# Editing a nanobody against a Ramlibacter copper-binding protein

The target was a copper-binding protein from the bacterium Ramlibacter. The binder, a nanobody, faced a site made mostly of β-strands, with a mix of hydrophobic and polar side chains.

Target sequence: MAAAFQVQVDAHALTLPVESQGAIQVAQATPPFVNAEVTEVDESAGLVTLQHEDIPNLNMPAMVMPFEVADKKMLQGLKAGDRIRAQFDTVDGKMLLIRLERAR

Starting nanobody: QVQLQESGGGLVQAGGSLRLSCAASGSSLTSREAGWYRQAPGKQRELVAHSKRVGTTIYADSVKGRFTISRDNAKNTVYLQMNSLKPEDTAVYYCNAIARTEDNPFDAYWGQGTQVTVSS

This is the structural model for those sequences.
């Protein structure tokens, strides 16, 4: 009688315990900060153009793009060449820069 | 609505040159910001060249002096002249154009990409 089976498949040992056991996928309450360099500022129009890294919550790749800011006062003192960290969100279907901080 | 189509990619030996074209339809590229990006397998898309306003351009350090972005407004086309190509320039190249008016939401319009392969 040939032993047709010697290798027991260790599927039970390789099975993930519980897919829900990990961290619960939490909706992002605060958008991530994204590094960027300012290329142009139009303070009176409330616009800033950034060379930015990937923006995950907007599914936007790294690129150079203008953004409307949530409050024009955020742009006071900002100039081309400044390095910043920025948060972005979609508010009523409009993509906005909602917070920025100078990078040291 | 701007639609963008890249062309001019292909296989080229190291040291060679290619000129990529990005033809726009549906709206004019005149005065729009436009750019070229590239993505190699397993890497994030990266800036190659960006034309801000007339006379202002940004180049990635790795391509500076070798690549030139330019425009032909009569043909509604943006170009990327690529000289002294190296194997590390191998990637899919994308063009984009930016809407920059307060009358419409800002959008980036992307082409579908053209493959550039630089052989040793």
């Amino acid at each position: 009688m040939a032993a047709a089976f010697q290798v027991q498949v260790d599927a039970h040992a390789l099975t993930l315990p519980v897919e829900s056991q990990g961290a619960i996928q939490v909706a992002q309450a605060t958008p991530p900060f994204v590094n960027a360099e300012v290329t142009e500022v139009d303070e009176s129009a409330g616009l800033v153009t950034l060379q930015h890294e990937d923006i995950p919550n907007l599914n936007m790749p790294a690129m150079v793009m203008p953004f409307e800011v949530a409050d024009k006062k955020m742009l006071q003192g900002l100039k081309a060449g400044d390095r910043i960290r920025a948060q972005f969100d979609t508010v009523d279907g409009k993509m906005l820069l909602i917070r920025l901080e100078r990078a040291r | 609505q701007v639609q963008l189509q890249e062309s001019g990619g292909g296989l080229v030996q190291a040291g060679g040159s290619l000129r990529l074209s990005c033809a726009a339809s549906g709206s004019s590229l005149t005065s729009r910001e436009a750019g070229w990006y590239r993505q190699a397998p397993g890497k994030q898309r990266e800036l190659v060249a960006h034309s801000k306003r007339v006379g202002t351009t940004i180049y990635a350090d790795s391509v500076k002096g070798r690549f030139t972005i330019s425009r032909d407004n009569a043909k509604n086309t943006v170009y990327l002249q690529m000289n002294s190509l190296k194997p590390e320039d191998t990637a899919v190249y994308y063009c984009n154009a930016i809407a920059r008016t307060e009358d419409n939401p800002f959008d980036a319009y992307w082409g579908q990409g053209t493959q550039v392969t630089v052989s040793s």

All structures and outcomes here were computed, not measured. At each step, a script edited the best design so far, called the template, and scoring above it meant better predicted binding. Residues are numbered sequentially along each chain, not by an antibody scheme.

## Step 1: R53K, I58Y and I98K

In the binder's CDR2, Arg53 had no stable contact and Ile58 grazed the target's Thr39 and Gln51, while Ile98 in CDR3 rested on target Pro66. The variant scored below the template and could not be placed reliably. A charge beside Pro66 may have hurt, though the edits were not separated.

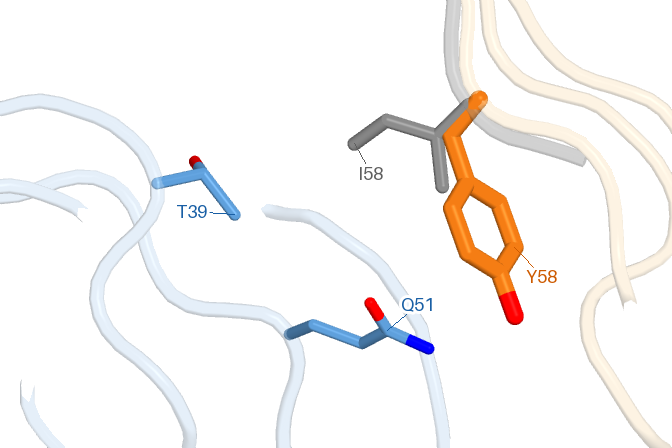
I58Y overlaid on the earlier pose near target Thr39 and Gln51, with the old side chain gray, the new one orange and target residues blue. Dashes in these pictures mark polar contacts in a single prediction; the text follows the consensus of the predictions, so the two can differ.

## Step 2: T56G, N104G and P105I

The binder's Thr56 (CDR2), Asn104 and Pro105 (both CDR3) had no lasting contact with the target. Replacing them gave a design that scored above the template and took its place. Ile105 now lay against target Lys94, plausibly along its hydrocarbon stem. The glycines made no steady contacts but may have helped the loops settle.

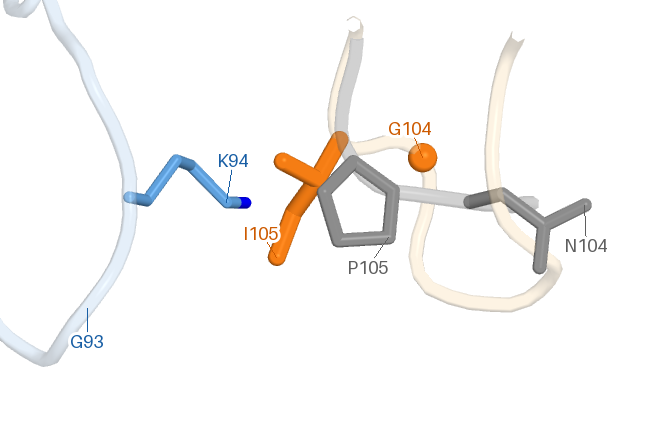
P105I and N104G beside target Gly93 and Lys94.

## Step 3: H50I, I98L and R100V

His50 in CDR2 leaned on target Val64, Ile98 met Pro66, and Arg100 in CDR3 brushed target Leu47. This combination scored far below the template. No dependable pose emerged, perhaps because neighboring parts of the hydrophobic interface changed together.

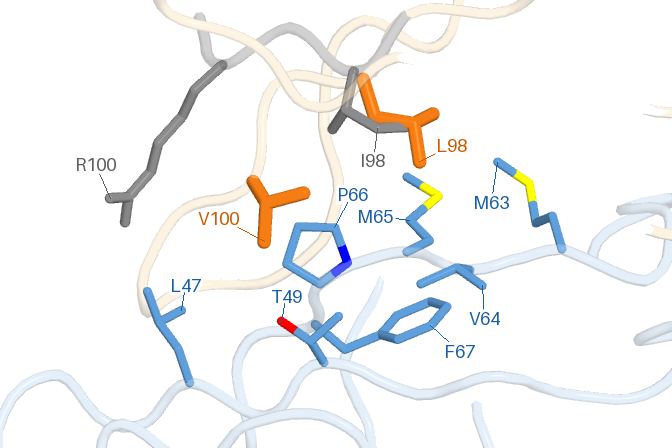
I98L and R100V overlaid on the earlier pose, with target Leu47, Val64 and Pro66.

## Step 4: I98R and I105D

Charged residues replaced the CDR3 isoleucines touching target Pro66 and Lys94. The result scored far below the template, with no trustworthy pose. Aspartate could in principle pair with lysine, but losing nonpolar packing probably mattered more.

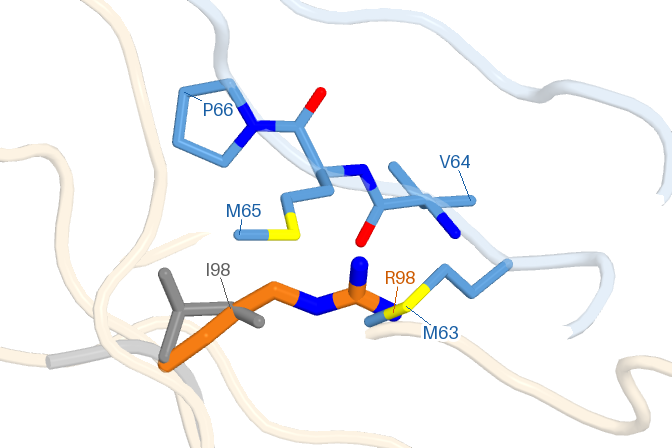
I98R overlaid on the earlier pose, along target Met63 to Pro66.

## Step 5: I98V and F106L

Both edits shrank CDR3 side chains that touched target Pro66, with Phe106 also covering target Leu47. The variant scored about level with the template and was not kept.

Val98 contacted target Met65 and Pro66, while Leu106 held only Pro66. Binder Arg100 gained a salt bridge to target Glu68, and the binder's own Leu47 lost contact with target Gln51. Gains and losses seemingly cancelled.

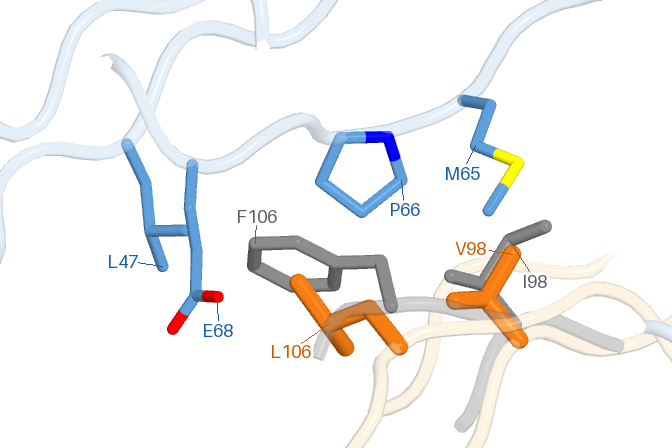
F106L and I98V near target Leu47, Met65, Pro66 and Glu68, with the old binder overlaid on the new pose.

## Step 6: I58F and R100S

In the template, Ile58 sat against target Thr39 and Val64, and Arg100 skimmed target Leu47. The edited pair scored far below it, leaving the binding mode uncertain. An aromatic ring may have been too bulky at position 58, which would also fit the tyrosine in step 1.

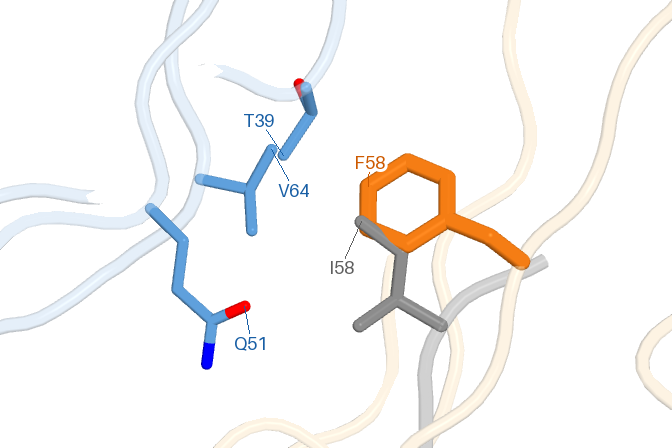
I58F with target Thr39, Gln51 and Val64.

## Step 7: K52L and D103G

Lys52 in CDR2 lightly touched target Thr39 and Glu40, as Asp103 in CDR3 did Lys94. Without these charges, the design scored below the template. Leu52 only grazed target Thr39, Glu40 and Thr49, and Gly103 stayed marginal. The contacts explained little, although longer-range electrostatic attraction may have been lost.

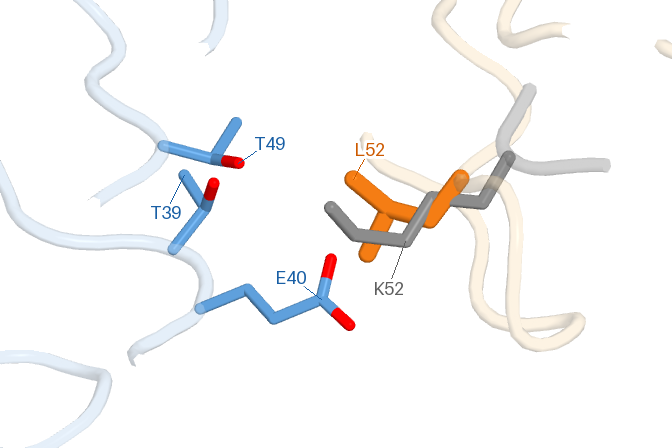
K52L with target Thr39, Glu40 and Thr49.

## Step 8: S31I and I105Q

Ser31 in CDR1 had no regular partner, while Ile105 lay on target Lys94. Scoring above the template, this variant became the new one.

The pose shifted: binder Arg53 formed a salt bridge with target Glu40, and framework Gln44 lost its hydrogen bond to target Asp54. Ile31 made no stable contact and Gln105 only brushed Lys94, so the benefit probably came from the repositioning.

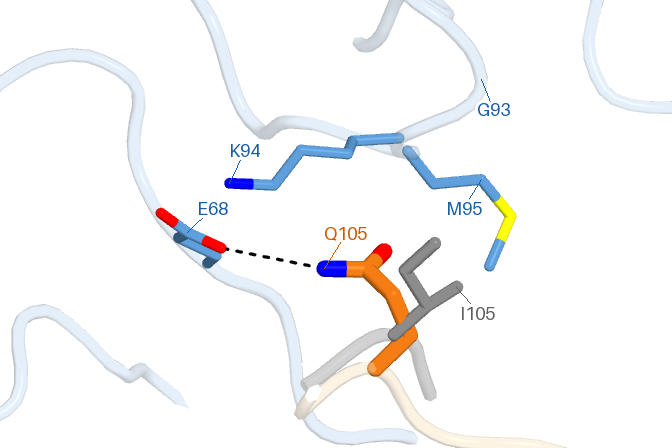
I105Q near target Glu68, Gly93, Lys94 and Met95.

## Step 9: R53K and I98Q

These edits changed Arg53, the salt-bridge partner of target Glu40, and Ile98, now resting on target Met65 and Pro66. The design scored far below the template.

In a shifted pose, Lys53 hardly reached Glu40. Gln98 kept Pro66 and hydrogen-bonded to the target's Val64 backbone, but left Met65. Binder Ala108 and Ile58 also came off target Met63 and Thr39. New contacts, including a salt bridge from binder Arg32 to Glu40, apparently could not repay these losses.

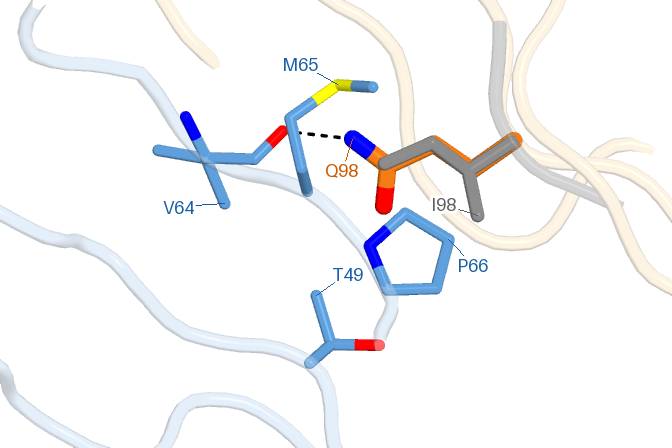
I98Q near target Val64, Met65 and Pro66, with the old binder overlaid on the new pose.

## Step 10: K52Q, I58F and I98L

Binder Lys52 grazed target Thr39, Ile58 pressed against it, and Ile98 covered Met65 and Pro66. The variant scored far below the template and had no convincing pose. Both isoleucine replacements stayed hydrophobic, hinting that shape mattered too, though K52Q may have contributed.

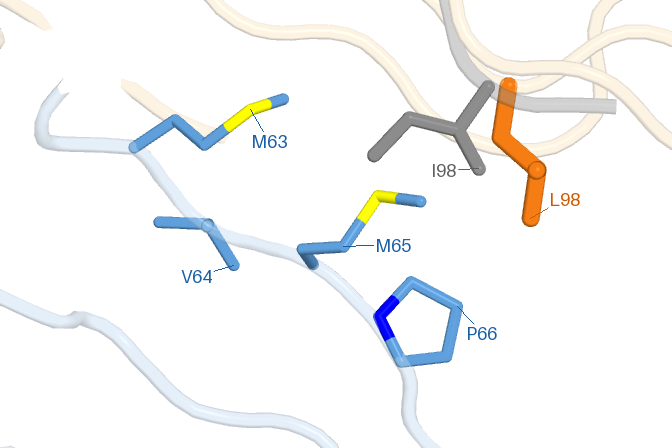
I98L overlaid on the earlier pose, along target Met63 to Pro66.

## Step 11: E33D, K52L and Q105A

Glu33 in CDR1 sat near the like-charged target Glu40, while Lys52 and Gln105 skimmed target Thr39 and Lys94. The outcome was roughly a tie, so the template stayed.

Asp33 grazed target Thr49, Leu52 settled on Thr39, and Ala105 had no steady partner. Binder Arg32 and Val54 gained contacts with target Glu40, as did Ile58 with Val64. These extra contacts brought no clear predicted gain.

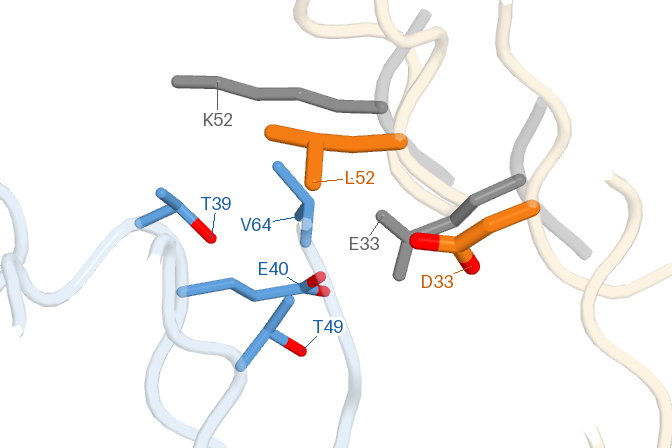
E33D and K52L with target Thr39, Glu40, Thr49 and Val64.

## Step 12: R32W and I98R

Arg32 in CDR1 shared target Pro66 with Ile98, which also touched Met65. Their replacements scored far below the template, and the complex could not be modelled with confidence. As in step 4, arginine probably suited this nonpolar spot poorly, and tryptophan may have added crowding.

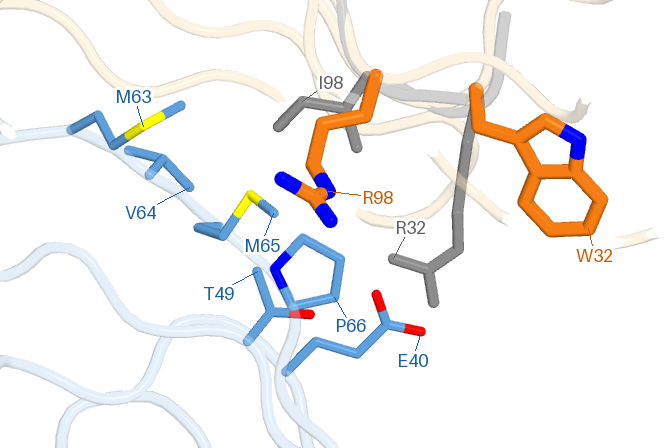
I98R and R32W overlaid on the earlier pose, with target Glu40, Met65 and Pro66.

## Step 13: K52L and V54S

Within CDR2, Lys52 just reached target Thr39, and Val54 had no consistent contact. This pair scored above the template and was carried forward.

Leu52 lay against target Glu40, and Ser54 hydrogen-bonded to that residue through both backbone and side chain, while Arg53 lost its salt bridge. Binder Ile58 regained target Val64, and Gln105 bonded to the target's Met95 backbone. Since K52L had brought no gain with other partners, serine's ability to donate hydrogen bonds to a carboxylate likely mattered, alone or together with the leucine.

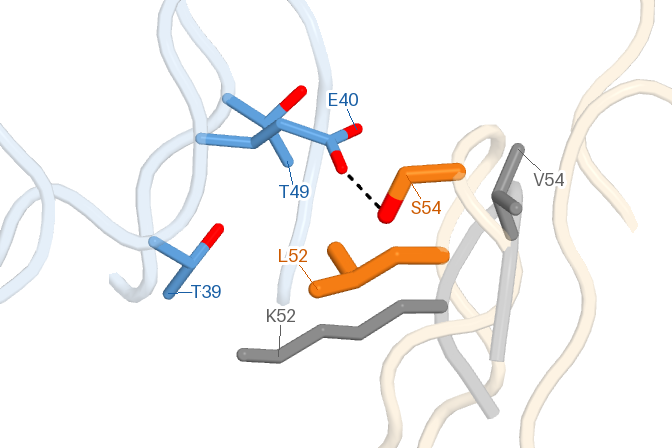
K52L and V54S beside target Thr39, Glu40 and Thr49.

## Step 14: I98L, Q105F and F106V

In CDR3, Ile98 contacted target Met65 and Pro66, Gln105 engaged Lys94 and the Met95 backbone, and Phe106 spanned target Leu47 and Pro66. The edited loop scored far below the template.

The pose moved, leaving Leu98 and Val106 with only Pro66. Phe105 met target Gly93 and Lys94, but its ring could not supply the hydrogen bond. Losing that bond along with hydrophobic coverage was the likely cost.

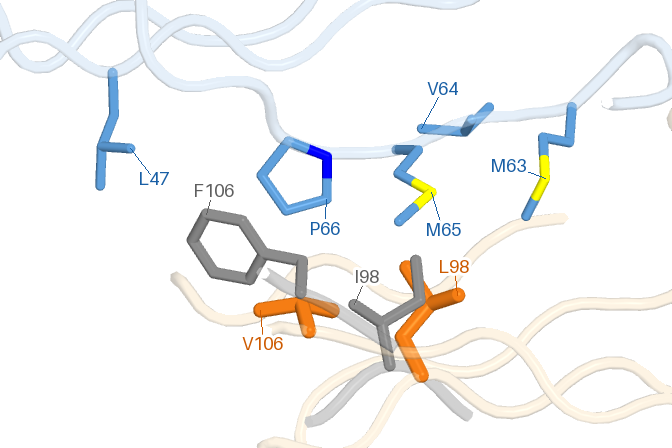
I98L and F106V with target Leu47, Met65 and Pro66.

## Step 15: E33F and Q105L

Binder Glu33 touched target Pro66 and remained near Glu40, while Gln105 held Lys94 and the Met95 backbone. With both made hydrophobic, the design scored far below the template.

Phe33 and Leu105 kept the Pro66 and Lys94 contacts, but the Met95 bond vanished and binder Ile58 left target Thr39 and Val64. Those losses apparently outweighed removing the charge repulsion and gaining bonds from binder Arg53 to target Glu40 and Asp42.

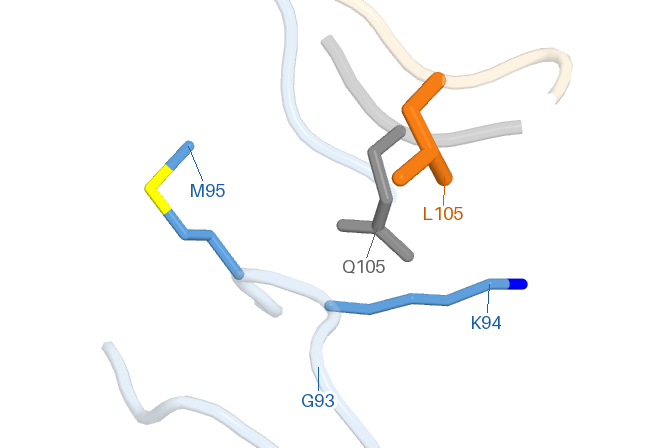
Q105L beside target Gly93, Lys94 and Met95.

## Step 16: I98L and D107N

Ile98 lay on target Met65 and Pro66, whereas Asp107, also in CDR3, had no stable contact. The variant scored below the template. Leu98 kept the same partners and Asn107 brushed Met65, so the contacts gave no clear explanation. Leucine's different branching or the lost charge may have been responsible.

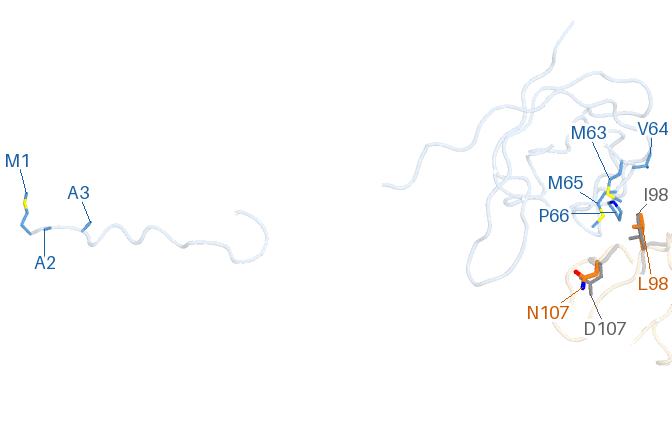
I98L and D107N with target Met1 to Ala3 and Met63 to Pro66.

## The final design and what this target wants

The best design came from step 13. Carrying S31I, K52L, V54S, T56G, N104G and P105Q, it scored far above the start and had a confidently predicted interface.

Final sequence: QVQLQESGGGLVQAGGSLRLSCAASGSSLTIREAGWYRQAPGKQRELVAHSLRSGGTIYADSVKGRFTISRDNAKNTVYLQMNSLKPEDTAVYYCNAIARTEDGQFDAYWGQGTQVTVSS

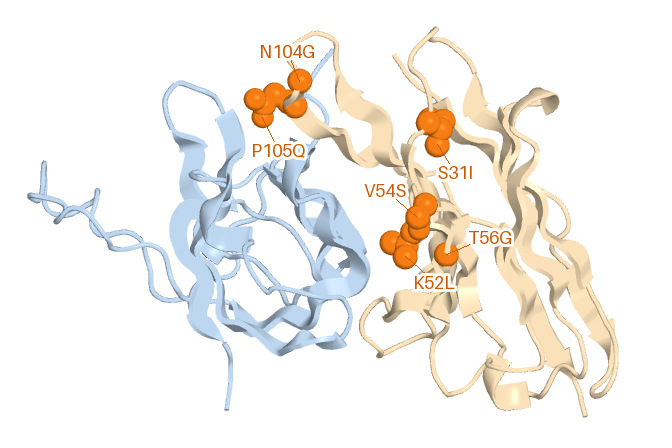
The final complex, with the target pale blue, the binder pale orange and side chains that differ from the start as orange spheres.

The predictions favored hydrophobic cover over the target's Met63 to Pro66. Binder Tyr37, Ala108 and Trp110 covered Met63, while binder Leu47, His50 and Ile58 met Val64, whose backbone bonded to Tyr37. Ile98 lay on Met65 and Pro66, and Phe106 bridged Pro66 and target Leu47. Position 98 seemed to prefer a nonpolar, β-branched side chain, since only the variant with valine matched isoleucine.

Around that patch, the predictions favored neutral hydrogen-bonding groups: Ser54, next to Leu52, for target Glu40, and Gln105 for the target's Met95 backbone. They disfavored designs with charged residues, glutamine or leucine at 98, aromatic rings at 58, or hydrophobic replacements for Gln105 once its hydrogen bond had formed. Because every step combined edits, these preferences for single positions remain inferences.